# Substitutions in a nanobody against a Brevibacillus phage ABA sandwich domain-containing protein

The target is a phage ABA sandwich domain-containing protein from Brevibacillus, possibly just one domain of it.

Target sequence: MTEQQIIETLATKVMGWEKRDLQELDYWYHDGKVICRRGNWNPLQNKADAWMIVKKLEQEFDAVCLMKEGEEWRFYVGRYDADEYEATAPTAQEAICNVAIKAVEATE

Starting nanobody, numbered sequentially rather than by an antibody scheme: QVQLVESGGGLVQPGGRLRLSCAASGFTLPPFRMQWYRQSPGTERELVAAIAIKSGKTDYGDSVKGRFTISRDNAKTTVYLEMNSLKPEDTATYYCSAVYGFQQYWGRGTQVTVSS

All structures and outcomes here are computed predictions, and none has been tested at the bench.

## Leucine in place of Gly101

The starting nanobody is our first template, the design a mutant has to beat. Its CDR3 residue Gly101 makes a main-chain hydrogen bond with target Val64. With leucine here, computed binding goes down. The mutant cannot be placed reliably, perhaps because such close backbone pairing leaves little room for a side chain.

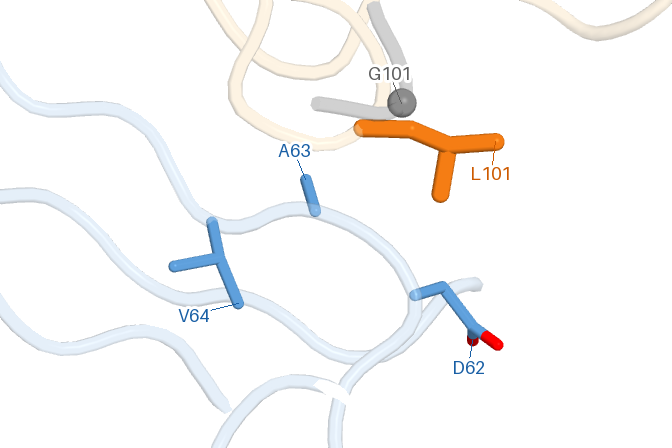
Leucine (orange) in place of Gly101 (gray), overlaid on the template's pose, with target Asp62, Ala63 and Val64 in blue. Here and below, any dashes link polar atoms that lie close in one sampled model; some don't hold up in repeat predictions, and the text doesn't count them.

## Tyrosine in place of Phe102

Next door, Phe102 rests against target Glu58, Ala63 and Val64. Tyrosine gives a predicted gain and is carried forward. The ring stays against Glu58 and Val64, and the residue now hydrogen-bonds to the Glu58 backbone. The added hydroxyl probably anchors a ring that already fits, although contacts also shift around target Tyr80.

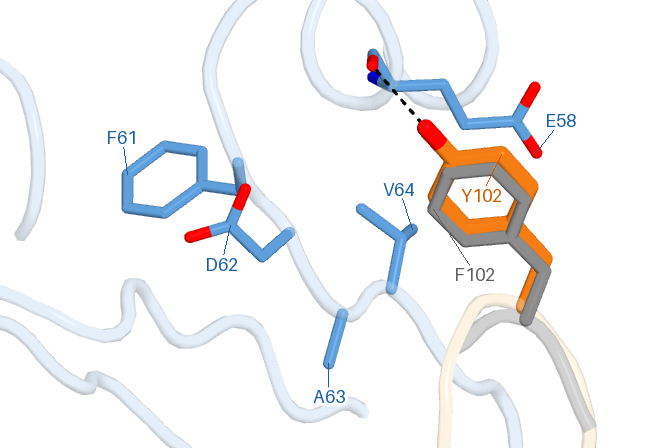
Tyrosine in place of Phe102, with target Glu58, Phe61, Ala63 and Val64.

## Leucine in place of Arg33, glutamate in place of Gln103

In CDR1, Arg33 lies against target Tyr76 and forms a salt bridge with Glu86, but it also presses on the like-charged Arg74. Gln103 in CDR3 only grazes target Val64 and Cys65. The double mutant is superior by the score and becomes the template.

Leu33 meets target Met67, while Glu103 remains peripheral, and the binder's Tyr102 gains a hydrogen bond to the backbone of target Phe61. Trading charge repulsion for a hydrophobic contact may outweigh the lost salt bridge, but neither substitution is tested alone.

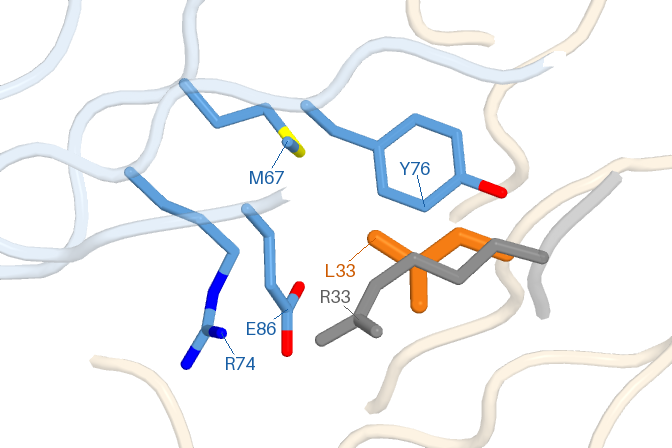
Leucine in place of Arg33, with target Met67, Arg74, Tyr76 and Glu86.

## Arginine in place of Tyr102

Tyr102 now bonds to the target backbone at Glu58 and Phe61 and covers Glu58, Ala63 and Val64. Arginine brings a large predicted loss. It forms a salt bridge with Glu58 and bonds to the backbone there and at Asp62, yet gives up Phe61, Ala63 and Val64. Charge pairing apparently cannot replace the fit of a ring.

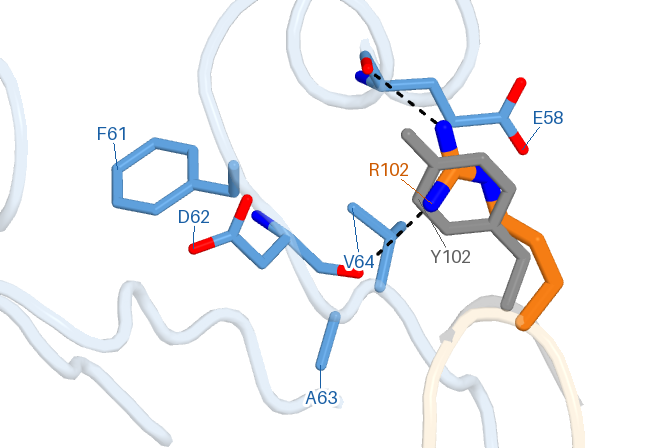
Arginine in place of Tyr102, with target Glu58, Asp62, Ala63 and Val64.

## Methionine in place of Pro30

The backbone of Pro30, in CDR1, hydrogen-bonds to target Tyr80. Methionine is expected to reduce affinity sharply. No dependable complex emerges, so I can only suggest that proline's rigidity holds the loop in shape.

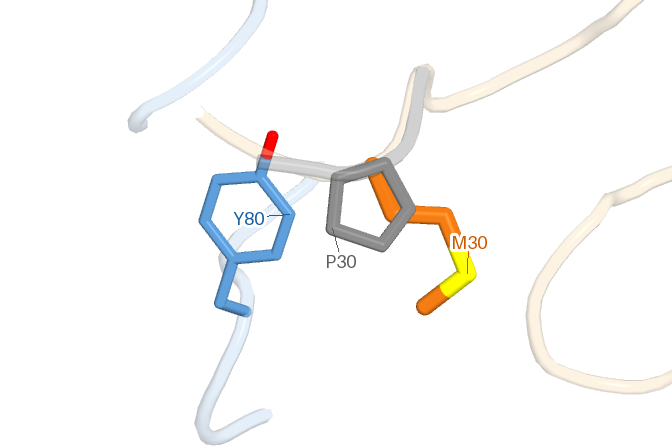
Methionine in place of Pro30, overlaid on the template's pose beside target Tyr80.

## Alanine in place of Ser55, glutamate in place of Asp59

In CDR2, Ser55 hydrogen-bonds to target Glu84, and Asp59 pairs with target Arg74. The predicted effect of changing both is negative. Ala55 loses the hydrogen bond, while the longer Glu59 keeps the salt bridge but approaches the negative charge of target Glu86. Either could account for the loss.

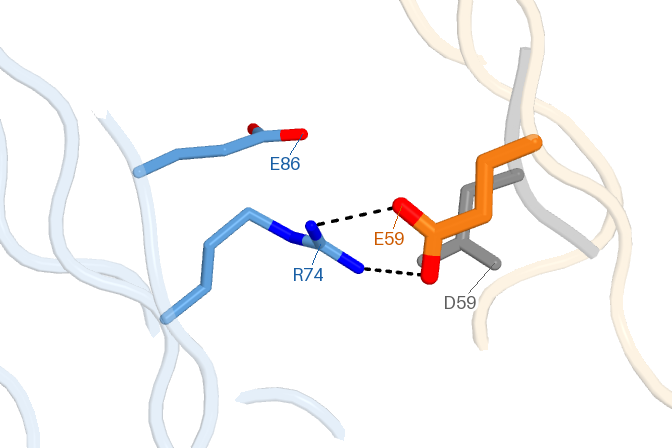
Glutamate in place of Asp59, with target Arg74 and Glu86.

## Aspartate in place of Tyr100

Tyr100 in CDR3 makes only glancing contact with target Tyr80. The aspartate mutant is far inferior by the score, and its position on the target is uncertain. So light a contact does not explain this; the ring may instead support the binder's own loops.

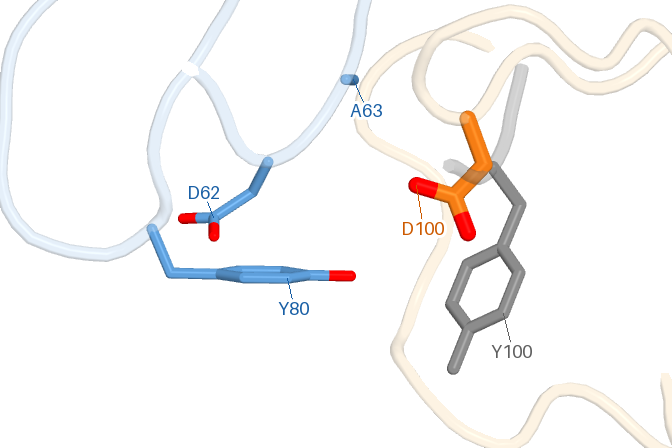
Aspartate in place of Tyr100, overlaid on the template's pose near target Asp62, Ala63 and Tyr80.

## Isoleucine in place of Phe32

Phe32 in CDR1 nestles among target Asp62, Ala63, Tyr76, Gly78, Arg79 and Tyr80. With isoleucine, computed binding goes down steeply, and no trustworthy arrangement is found. A shorter, branched side chain probably cannot fill the space that the flat ring occupies over Gly78.

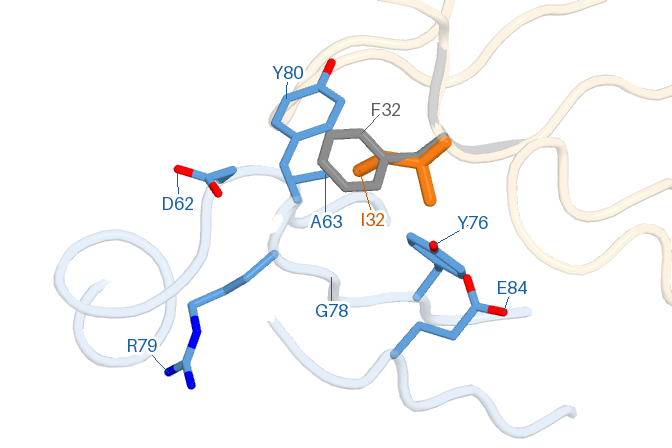
Isoleucine in place of Phe32, overlaid on the template's pose among target Asp62, Ala63, Tyr76, Gly78 and Tyr80.

## Tyrosine in place of Lys54

Lys54 in CDR2 hydrogen-bonds to the target backbone at Tyr80 and Ala82. Tyrosine leaves computed binding about level, so lysine stays. The ring leans on Tyr80 and binder Leu33 picks up target Tyr76, which may offset the hydrogen bonds lost here and at binder Pro30 and Tyr102.

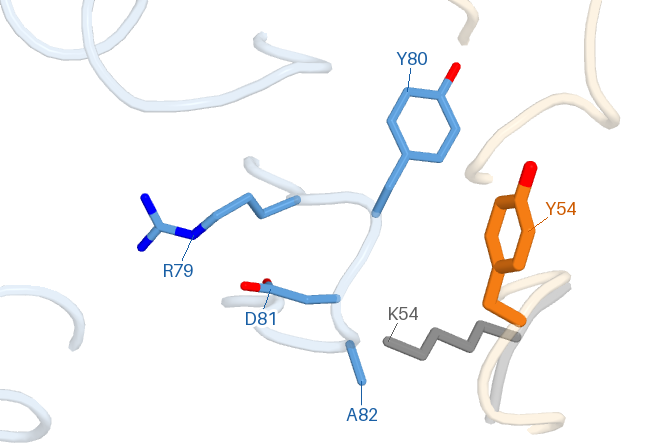
Tyrosine in place of Lys54, with target Arg79, Tyr80, Asp81 and Ala82.

## Serine in place of Tyr100

This time Tyr100, which just brushes target Tyr80, becomes small and neutral. The predicted loss is large, and the binding mode is unresolved. Since serine and aspartate both fare badly, the missing ring is a likelier cause than added charge.

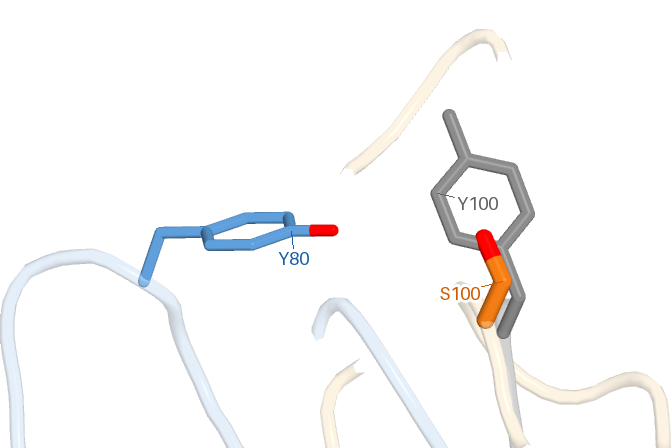
Serine in place of Tyr100, overlaid on the template's pose beside target Tyr80.

## Valine in place of Leu33

Leu33 sits against target Met67, and valine is one carbon smaller. The predicted effect is strongly negative, with no reliable placement. Reach or branching near the backbone may matter, since the longer leucine and arginine are both accommodated here.

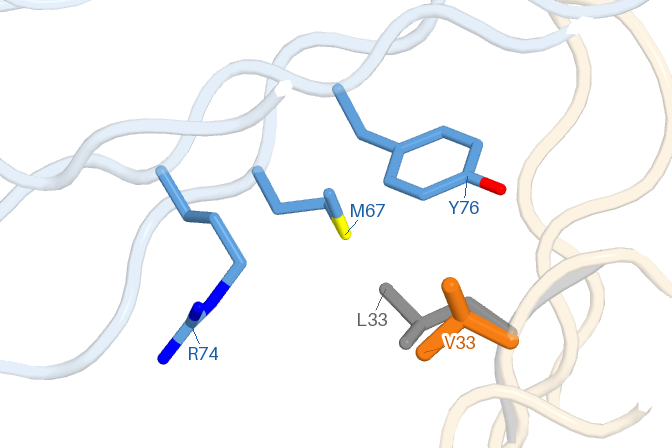
Valine in place of Leu33, overlaid on the template's pose near target Met67, Arg74 and Tyr76.

## Tryptophan in place of Phe32

This substitution enlarges the ring that sits among target Ala63, Tyr76, Gly78 and their neighbours. It is expected to reduce affinity greatly, and the modelled complex becomes uncertain. Taken with isoleucine, it suggests a site closely matched to phenylalanine in size and shape.

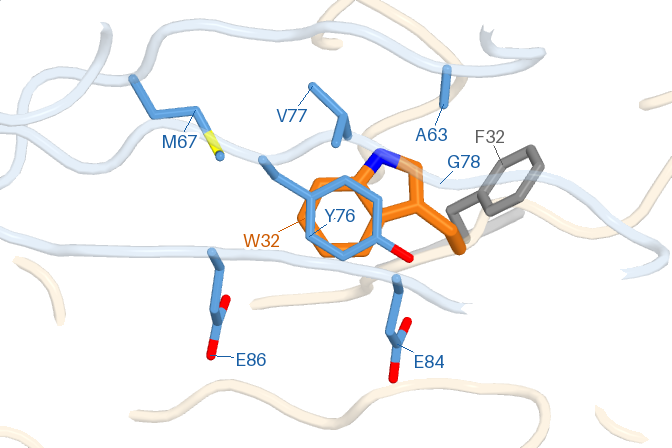
Tryptophan in place of Phe32, overlaid on the template's pose among target Ala63, Met67, Tyr76 and Gly78.

## Arginine in place of Lys57, proline in place of Val99

Lys57 in CDR2 has no consistent partner, whereas Val99 in CDR3 touches target Cys65 and Met67. This mutant is far inferior by the score and has no well-defined pose. Proline could distort the CDR3 backbone, but a contribution from the arginine cannot be excluded.

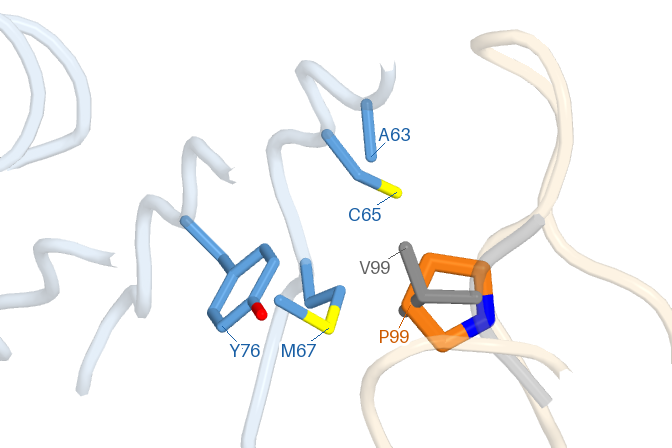
Proline in place of Val99, overlaid on the template's pose near target Ala63, Cys65, Met67 and Tyr76.

## Phenylalanine in place of Ala52

Ala52 in CDR2 scarcely reaches target Glu84. With phenylalanine, computed binding goes up, and this mutant becomes the template. The ring spreads across target Tyr76, Glu84 and Glu86, probably filling vacant space over the strands. Elsewhere, binder Lys57 gains a salt bridge to target Glu86, while framework Tyr37 loses its hydrogen bond to target Glu69.

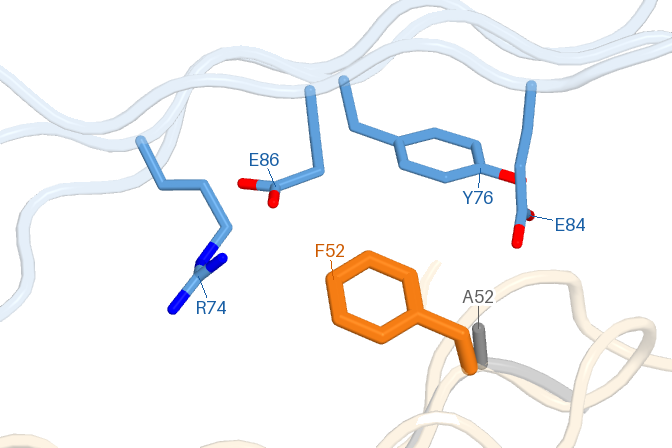
Phenylalanine in place of Ala52, with target Arg74, Tyr76, Glu84 and Glu86.

## Phenylalanine in place of Gln35

Gln35, at the end of CDR1, hydrogen-bonds to target Glu69. Phenylalanine produces a large predicted loss. The ring takes over target Met67 from binder Leu33, which now meets target Tyr76, and framework Arg45 loses its main-chain bond to target Gly70. The likely cost is depriving Glu69 of a polar partner while disturbing nearby contacts.

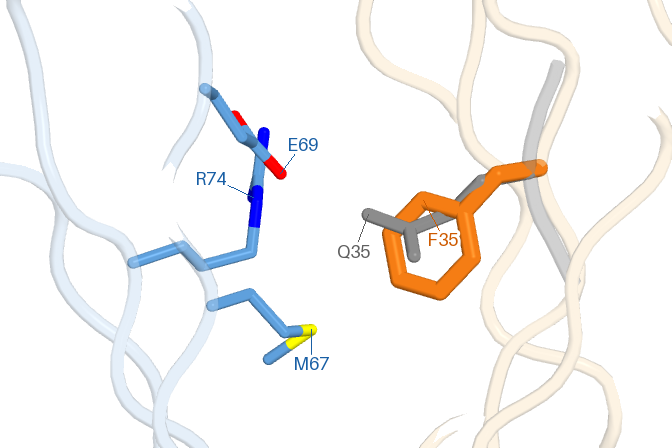
Phenylalanine in place of Gln35, with target Met67, Glu69 and Arg74.

## Tryptophan in place of both Leu33 and Lys54

Leu33 contacts target Met67, and Lys54 now bonds to the target backbone at Arg79, Tyr80 and Ala82. With two tryptophans, computed binding goes down a long way, and no convincing pose remains. Crowding at position 33 is plausible, given that 54 tolerates tyrosine, but the two effects cannot be separated.

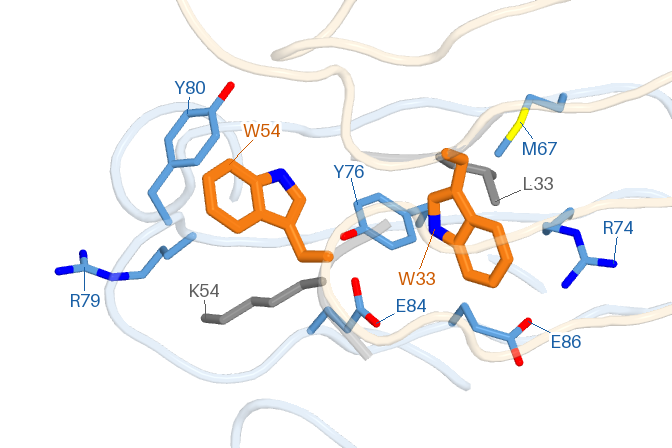
Tryptophans in place of Leu33 and Lys54, overlaid on the template's pose with target Met67, Tyr76, Arg79 and Tyr80.

## Phenylalanine in place of Leu29

Leu29 in CDR1 leans against target Tyr80. The predicted effect of phenylalanine is neutral, and the template keeps leucine. The ring meets the same tyrosine, suggesting that either hydrophobic side chain serves.

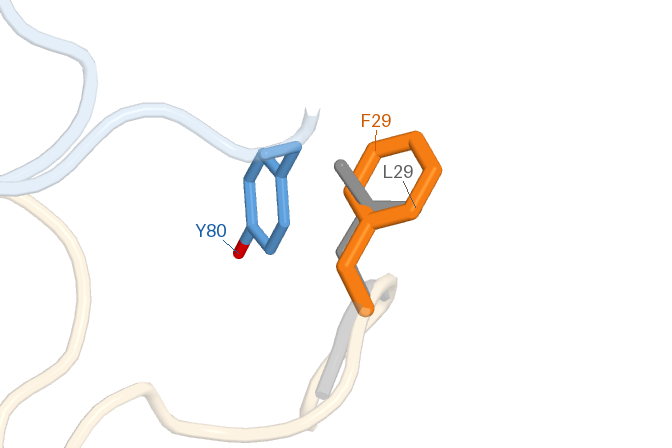
Phenylalanine in place of Leu29, beside target Tyr80.

## Tryptophan in place of Phe52

Phe52 covers target Tyr76, Glu84 and Glu86. The tryptophan mutant is inferior by the score. The indole keeps Tyr76 and Glu86 but exchanges Glu84 for target Arg74, so the larger ring probably sits less well in this space.

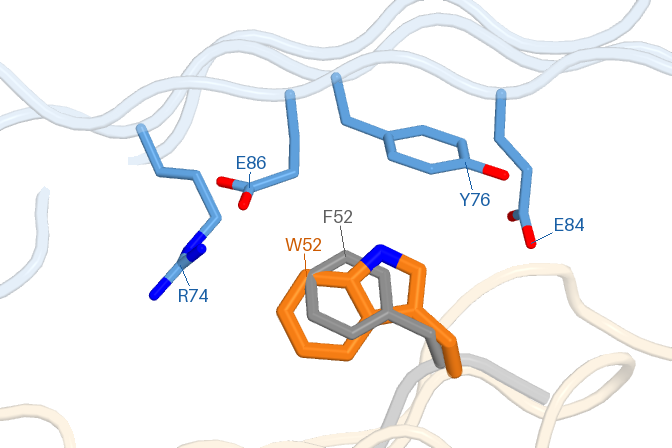
Tryptophan in place of Phe52, with target Arg74, Tyr76, Glu84 and Glu86.

## The final design and what the predictions favor

The best design carries leucine in place of Arg33, phenylalanine in place of Ala52, tyrosine in place of Phe102 and glutamate in place of Gln103. It is far superior to the start by the score, and its interface is predicted with confidence.

Final sequence: QVQLVESGGGLVQPGGRLRLSCAASGFTLPPFLMQWYRQSPGTERELVAAIFIKSGKTDYGDSVKGRFTISRDNAKTTVYLEMNSLKPEDTATYYCSAVYGYEQYWGRGTQVTVSS

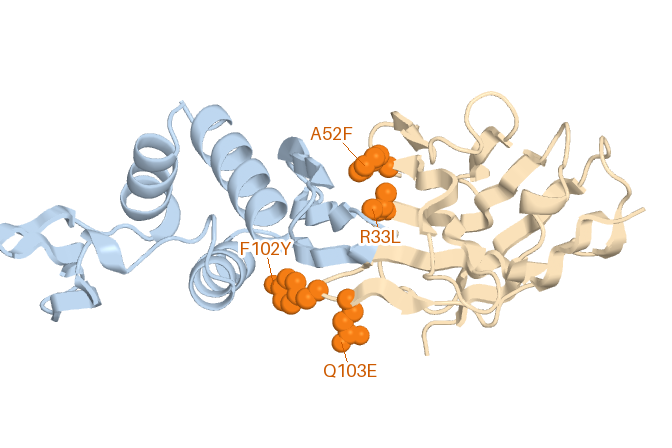
The final complex, with the target pale blue, the binder pale orange and the side chains that differ from the start as orange spheres.

The predictions favor closely sized hydrophobic side chains over the target's strands. These are phenylalanine at binder position 32 over target Gly78, phenylalanine at 52 against target Tyr76, and the binder's Leu33 and Val99 against target Met67. At 102 they favor tyrosine, which combines ring contact with hydrogen bonds to the target backbone.

Polar contacts surround this centre. The binder's Gln35, Ser55, Lys57 and Asp59 meet target Glu69, Glu84, Glu86 and Arg74, respectively, and framework Glu44 pairs with target Lys68. Binder Arg45 and Gly101 add main-chain bonds to target Gly70 and Val64.

Binder positions 29 and 54 allow some latitude, but the predictions favor keeping Pro30, Tyr100 and Gly101, probably for loop shape. They weigh against resizing Phe32, shortening Leu33, enlarging Phe52, putting a hydrophobic ring at 35, or trading the ring at 102 for a salt bridge.